The starting design is a 69-residue minibinder modelled against the bacterial REDY-like protein HapK.

Target sequence: MSDIVFFLTTLHSEEVREAYETWVKEVDQPLADNLPGVDRYRVVRLSGPVMDGVALPTYSYIEIIELSDLELYKQSIATAPPDFFDQFRSYIADFDAVAGTVVQ

Starting design: SMKEYLEKFIRFNKMILGYLYEIYVGVIEQQKKKGASEEKIKKLRRLFGKALRKQVRKIEDLVEELAKQ

A model of the two together, with the target as the first chain:
Amino acid sequence: MSDIVFFLTTLHSEEVREAYETWVKEVDQPLADNLPGVDRYRVVRLSGPVMDGVALPTYSYIEIIELSDLELYKQSIATAPPDFFDQFRSYIADFDAVAGTVVQ
Amino acid sequence: SMKEYLEKFIRFNKMILGYLYEIYVGVIEQQKKKGASEEKIKKLRRLFGKALRKQVRKIEDLVEELAKQ
């Protein structure tokens, strides 16, 4: 019932971090907040370890997208103008994406 | 400057408006092709209108603020 999509992203370099976070605040977040099927959108900067001895992943950010309708979200991504994705990729060198559901 | 900031932010919000327009039009079209119910299409159109009006108001407020500079 509660679908969540995660994007695990890696910046091109630290040089683009400030510009990326500005783009997130001014373009990405306002767009995502109004997409069909999206309940909540957050971009989380990964800062450091939580547990001693546990290896850190190399990702820079996690995007957390809480959805009321996963199908509508997938269609939104598929129909988004290419220049939006080009902007995203100007900051993000690589990403992994996955959908899941809350276990409970 | 404040003027340059406002001009830039208006440009960004116009871009967001365009993205929302393209996305909602495309999603509604695909849902119709898939045989989505009239109720679902109506809900999507309502969300579309809400999203557009929100962005238009934001742009209007920024333009008014720019005029004061």
């Amino acid at each position: 019932m509660s679908d969540i999509v995660f994007f695990l992203t890696t910046l091109h370099s630290e040089e683009v971090r400030e510009a990326y976070e500005t783009w997130v605040k001014e373009v990405d977040q306002p767009l995502a907040d109004n997409l069909p099927g999206v309940d909540r959108y957050r971009v989380v900067r990964l800062s450091g370890p939580v547990m001693d001895g546990v290896a850190l992943p190399t990702y820079s950010y996690i995007e957390i997208i809480e959805l009321s309708d996963l199908e509508l979200y997938k269609q939104s991504i598929a129909t988004a103008p290419p220049d939006f994705f080009d902007q995203f990729r100007s900051y993000i060198a690589d990403f992994d994406a996955v959908a899941g559901t809350v276990v409970q | 400057s404040m003027k340059e900031y406002l001009e830039k932010f208006i440009r960004f919000n116009k871009m967001i408006l365009g993205y929302l327009y393209e996305i909602y039009v495309g999603v509604i079209e695909q849902q119709k092709k898939k045989g989505a119910s009239e109720e679902k299409i109506k809900k999507l159109r309502r969300l579309f209108g809400k999203a557009l009006r929100k962005q238009v108001r934001k742009i209007e407020d920024l333009v008014e603020e720019l005029a004061k500079q």

All structures, and all gains or losses in binding, are computed rather than measured.

Helix 1 of the binder supplies most of the interface. Its F9, F12, M15 and I16 lie along a target helix bearing E26, V27, P30 and L31. Near the middle, binder Y19 sits among target L31, P81, D83 and F84, binder L20 meets target L31 and N34, and binder I23 rests against target L35, S76 and A80. Farther along, binder V27, Q31 and K34 reach the target helix carrying E71, L72 and Q75, joined by K40 and L44 from helix 2.

Each mutant is made from the best design so far, called the template, and is ranked against it.

## Mutant 1: Q31K

Q31K ranks worse than the starting design, which remains the template. The glutamine, late in helix 1, lies against target L72 and hydrogen-bonds to target Q75, whereas the lysine makes no lasting contact. Binder Y24 also loses its hold on target N34 and P36. Helix 2 picks up contacts through L47, F48 and Q55, but these apparently do not make up the loss.

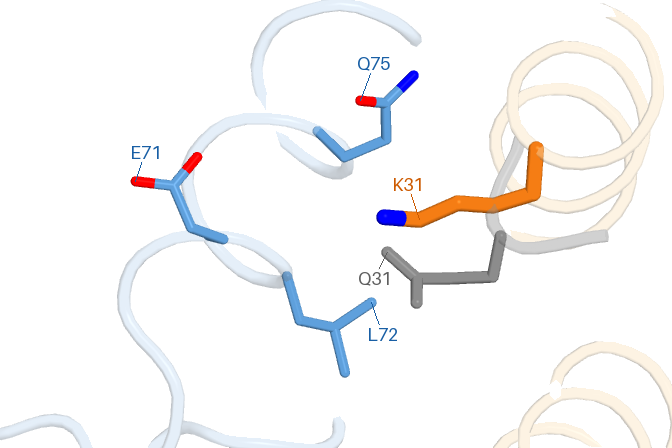
Q31K is shown beside target E71, L72 and Q75, with the old side chain gray, the new one orange and the target residues blue. Each close-up shows one of several predicted models, with close polar atoms joined by dashes; the discussion ignores those that don't recur across predictions.

## Mutant 2: Q30I and Q31N

Together, Q30I and Q31N rank better, and this mutant becomes the template. Binder Q30 only grazes target Q75, while I30 packs against target Q75 and T79. The shorter amide of N31 keeps the hydrogen bond to target Q75 but leaves target L72, which binder V27 and F48 now contact. Added nonpolar packing with a preserved hydrogen bond plausibly explains the gain, although neither substitution is tested alone.

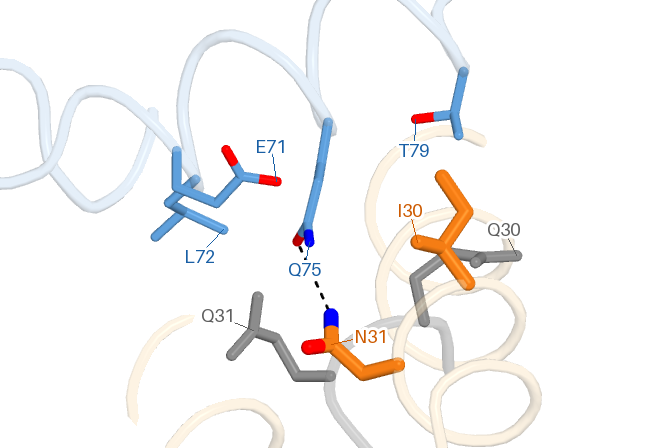
Q30I and Q31N are shown with target E71, L72, Q75 and T79.

## Mutant 3: V27I and N31E

The mutant carrying V27I and N31E ranks far worse and is set aside. In the template, binder V27 touches target L72 and Q75, and binder N31 hydrogen-bonds to that same glutamine. The mutant cannot be placed reliably on the target, so its contacts are unknown. Extra bulk at position 27 or a negative charge near target E71 could each contribute.

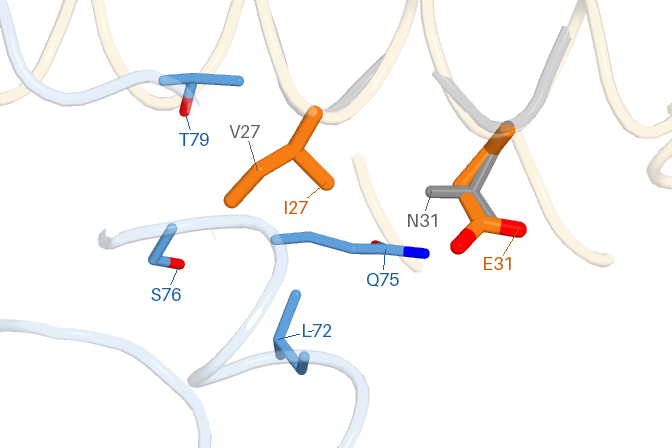
V27I and N31E are overlaid on the template's pose, near target L72, Q75, S76 and T79.

## Mutant 4: V27I and F48W

Pairing V27I with F48W gives a worse rank, so the template stands. Binder I27 keeps the valine's contacts and adds target S76. On helix 2, F48 spans target P36 and L72, but the tryptophan lies on target L35 and P36 instead. Binder I23 loses target L35, and binder L44 loses target L72. The larger side chains may be displacing their neighbours, though the effect cannot be assigned to either one.

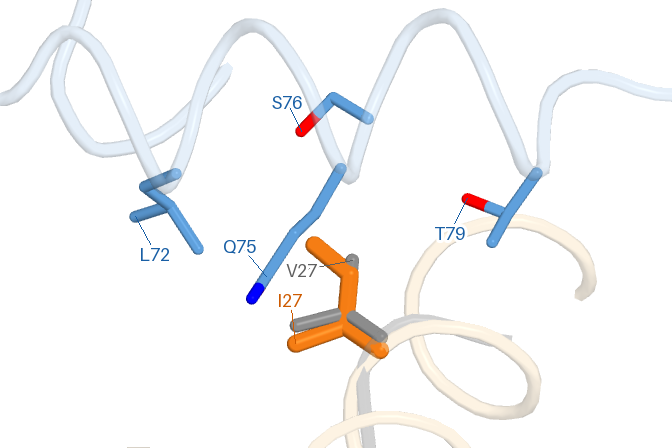
V27I is shown with target L72, Q75, S76 and T79.

## Mutant 5: I23E

I23E ranks far worse and is not kept. The isoleucine, in the middle of helix 1, packs against target L35, S76 and A80. Glutamate touches target S76 and P81 and hydrogen-bonds to target T79, but gives up the leucine and alanine. The likely cost is lost hydrophobic packing, together with the penalty for drawing a charged group out of water into a largely nonpolar site.

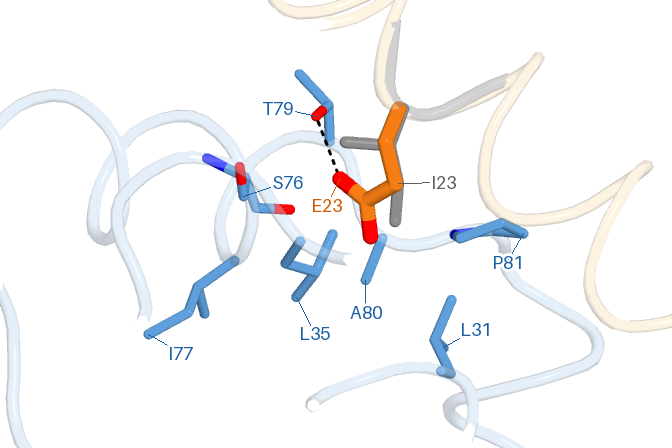
I23E is shown among target L31, L35, S76, I77, T79, A80 and P81.

## Mutant 6: F12N and Y19M

With F12N and Y19M, the design ranks far worse, and neither is carried forward. Binder F12 covers target E26 and V27 in the template, while Y19 contacts target L31, P81, D83 and F84 and hydrogen-bonds to target Q87. No dependable bound arrangement emerges for the mutant. Asparagine offers little nonpolar surface, and methionine lacks the tyrosine's ring and hydroxyl, so either change could be responsible.

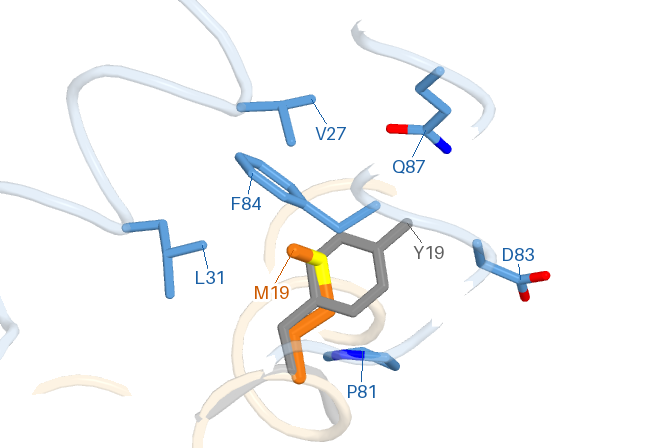
Y19M is overlaid on the template's pose, with target V27, L31, P81, D83, F84 and Q87.

## Mutant 7: F12I and E22Q

The combination of F12I and E22Q ranks far worse, leaving the template unchanged. One substitution replaces the ring over target E26 and V27 with a branched aliphatic group, and the other neutralizes a side chain that rests on target P81. The mutant's position on the target is uncertain, so contacts cannot explain the drop or show which substitution causes it.

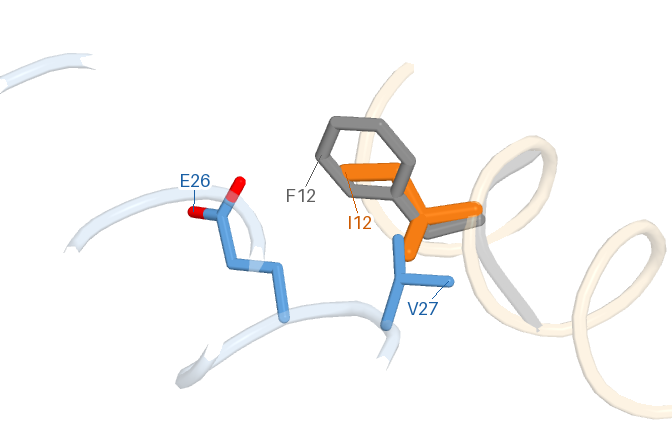
F12I is overlaid on the template's pose, beside target E26 and V27.

## Mutant 8: Y19W and I23M

Y19W with I23M ranks better, and both enter the template. Tryptophan retains the tyrosine's packing on target L31, P81, D83 and F84 and extends it to target V27 and Q87. Its hydrogen bond goes to target D83 in place of Q87. Binder M23 stays on target S76 and A80, without the isoleucine's contact with target L35 or its backbone hydrogen bond to target T79.

Elsewhere, binder M15 gains target V27 and binder K54 gains target N34. The broad indole probably fills the space between the target helices more fully, with flexible methionine fitting alongside, but the improvement belongs to the pair.

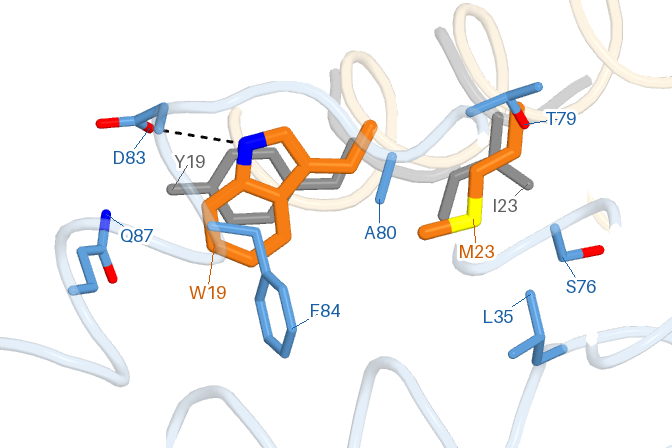
Y19W and I23M are shown with target L35, S76, T79, A80, D83, F84 and Q87.

## Mutant 9: L20A

The single substitution L20A ranks far worse, and leucine is retained. Binder L20 packs against target L31, whereas alanine contacts only target N34. Other positions change too: binder W19 loses its hydrogen bond to target D83, F12 leaves target V27, and E22 leaves target P81. New contacts from binder M23 and Y24 do not compensate, which suggests that the leucine's bulk helps seat the middle of helix 1.

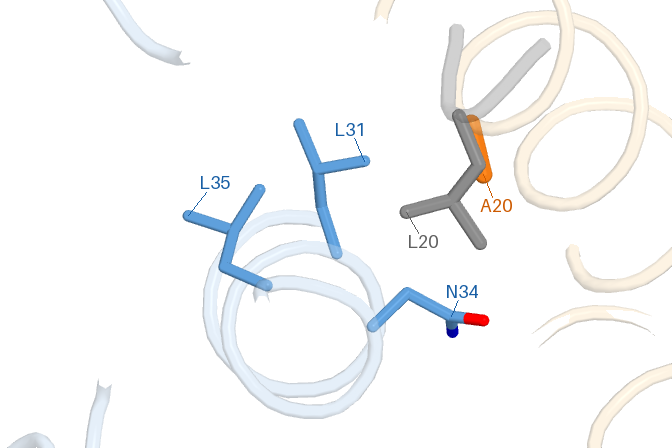
L20A is shown with target L31, N34 and L35.

## Mutant 10: F9D and W19E

Introducing F9D and W19E makes the rank far worse, and both are discarded. Binder F9 lies against target E26, but aspartate finds no stable partner. Of the tryptophan's broad footprint, E19 keeps only target P81 and F84, and binder M15 loses target V27. Both substitutions remove aromatic surface and put a negative charge near an acidic target residue, E26 or D83, so lost packing and repulsion are both plausible causes.

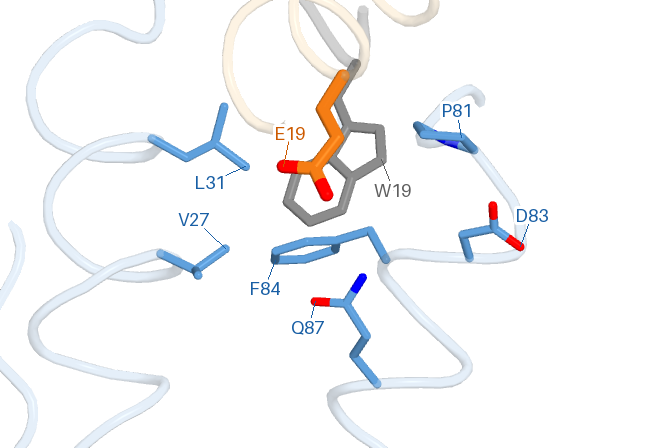
W19E is shown with target V27, L31, P81, D83, F84 and Q87.

## Mutant 11: K32I and K34A

K32I with K34A ranks about level with the template and is not adopted. Binder position 32 makes no sustained target contact with either side chain. Alanine at 34 removes a salt bridge to target E71, but binder K40 forms one with the same glutamate. The replacement may compensate, or this peripheral charge pair may simply contribute little.

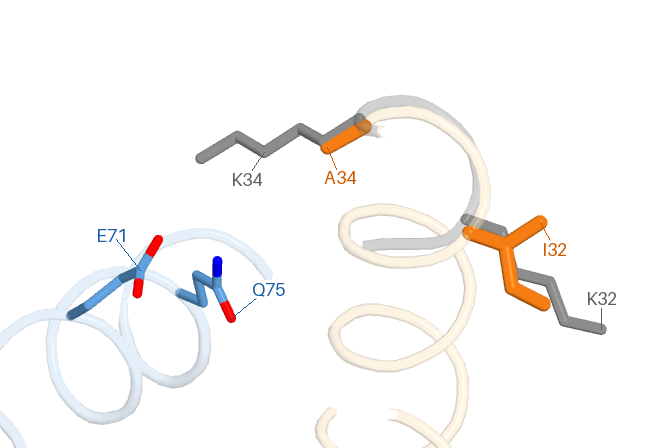
K32I and K34A are shown with target E71 and Q75.

## Mutant 12: M23T and A51N

A far worse rank follows from M23T and A51N, so the template is kept. Threonine holds target S76 and makes a backbone hydrogen bond with target T79, but loses target A80. On helix 2, A51 sits against target P36 and has a backbone hydrogen bond with target N34, a residue that N51 merely brushes. Binder W19 also loses its bond to target D83, and binder V27 and F48 leave target L72. Too little nonpolar reach at 23, too much bulk at 51, or both may shift the binder.

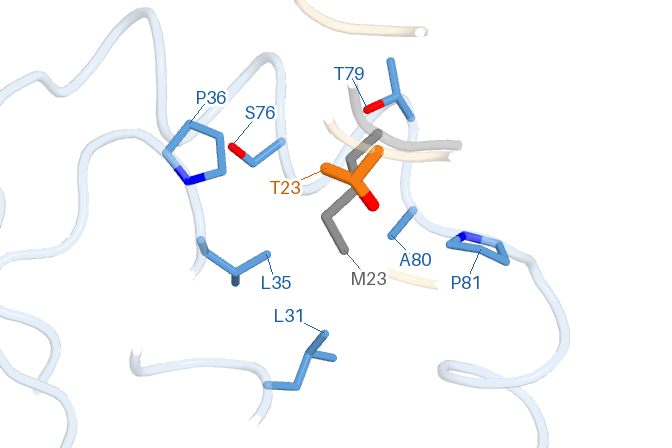
M23T is shown among target L31, L35, P36, S76, T79, A80 and P81.

## Mutant 13: F12I

On its own, F12I ranks better and joins the template. Isoleucine contacts target E26 and V27 just as phenylalanine does, so the contacts do not explain the gain, although a smaller hydrophobic group may fit more comfortably. The result casts suspicion on E22Q in mutant 7. That inference is tentative, because the earlier template also differs at positions 19 and 23.

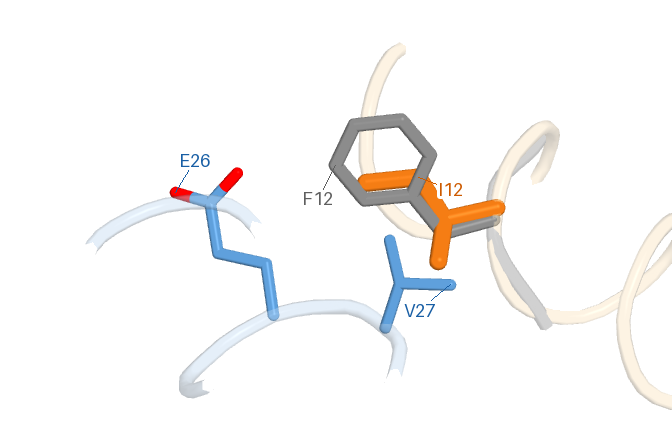
F12I is shown with target E26 and V27.

## Mutant 14: F9M

F9M leaves the rank essentially unchanged, and the template keeps F9. Methionine lies against target E26 as the phenylalanine does. This position near the start of helix 1 therefore seems not to require an aromatic ring.

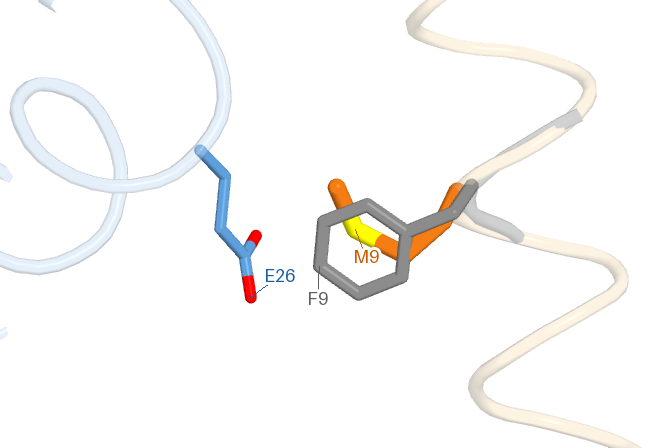
F9M is shown beside target E26.

## Mutant 15: K34Y

The K34Y mutant ranks about the same as the template and does not replace it. The lysine's salt bridge to target E71 disappears, and tyrosine makes no persistent contact. No substitute bridge appears this time, which supports the view that the charge pair adds little to predicted binding, as is common for salt bridges exposed to water.

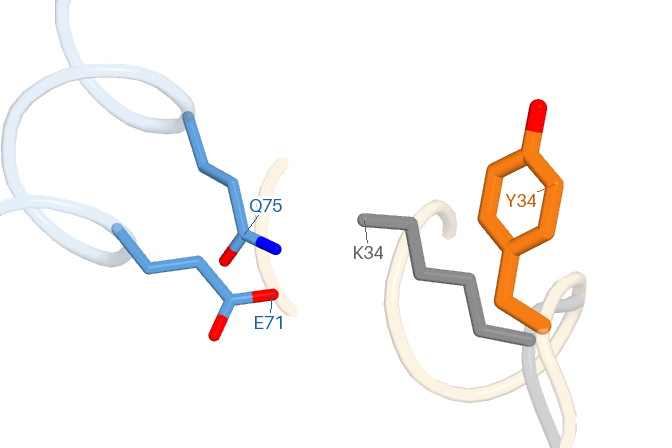
K34Y is shown with target E71 and Q75.

## Mutant 16: F9Y

F9Y ranks roughly on a par with the template, so phenylalanine stays. Tyrosine preserves the packing against target E26 and adds a hydrogen bond to it. At the edge of an interface, such a bond may only replace those that both groups already make with water.

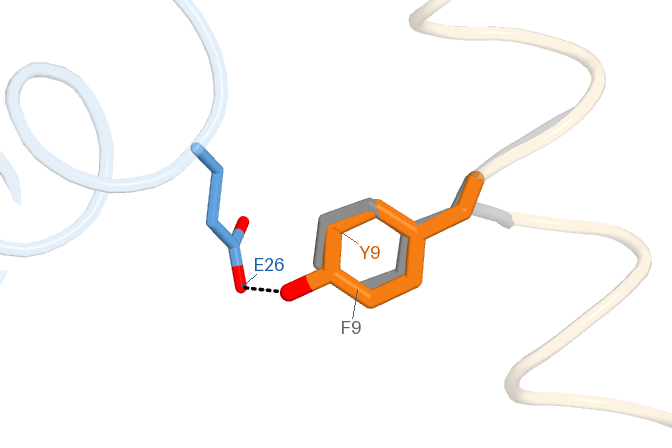
F9Y is shown beside target E26.

## Mutant 17: M23G and Q55R

M23G combined with Q55R ranks far worse and is not carried forward. In the current template, M23 contacts target L35, S76 and A80, whereas glycine only skims target T79. On helix 2, R55 keeps the glutamine's hydrogen bond to target N34 and adds another to the backbone of target P30, while binder A51 and K54 lose their interactions with target N34. Glycine empties a hydrophobic site and tends to destabilize helices, making it the likelier cause, but the arginine's effect is not isolated.

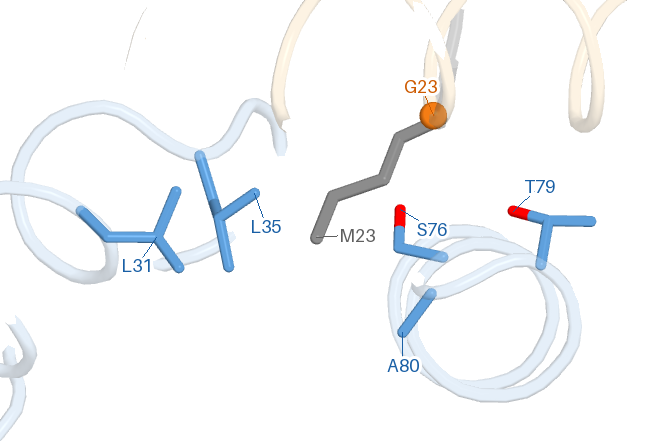
M23G is shown with target L31, L35, S76, T79 and A80.

## The final design

The best design of the series is mutant 13, which carries F12I, Y19W, I23M, Q30I and Q31N. It ranks far better than the start, and its interface is predicted with confidence.

Final design: SMKEYLEKFIRINKMILGWLYEMYVGVIEINKKKGASEEKIKKLRRLFGKALRKQVRKIEDLVEELAKQ

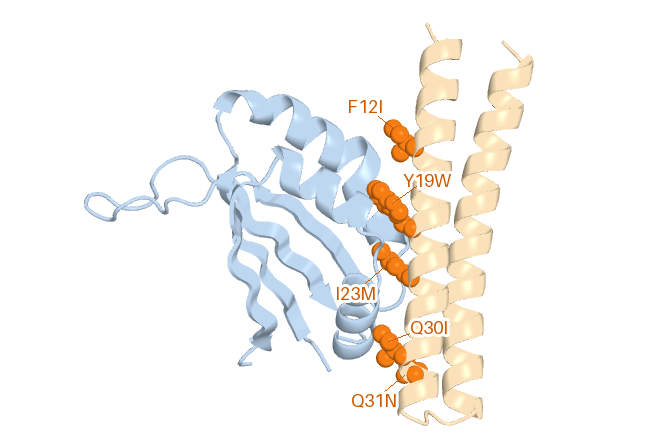
The final complex is shown with the target pale blue, the binder pale orange and the side chains that differ from the start as orange spheres.

## What the predictions favor

Against HapK, the predictions favor a hydrophobic face on helix 1, centred on binder positions 19, 20 and 23. The preferred set is tryptophan at 19, covering target L31, P81 and F84 and bonding to target D83, leucine at 20 against target L31, and methionine at 23 over target L35, S76 and A80. Every mutant with a small or acidic residue at one of these positions ranks far worse.

Around this core, isoleucine is preferred to phenylalanine at binder position 12, and I30 with N31 offers packing and a neutral hydrogen bond to target Q75. Mutants with either charge at 31 rank lower. The results also favor keeping binder E22, V27, F48 and A51, although each is changed only alongside another substitution.

The edges are more permissive: binder position 9 accepts phenylalanine, methionine or tyrosine, and position 34 can give up its salt bridge. The main thing to avoid is trading away central nonpolar packing, since the polar contacts gained in such mutants do not restore predicted binding.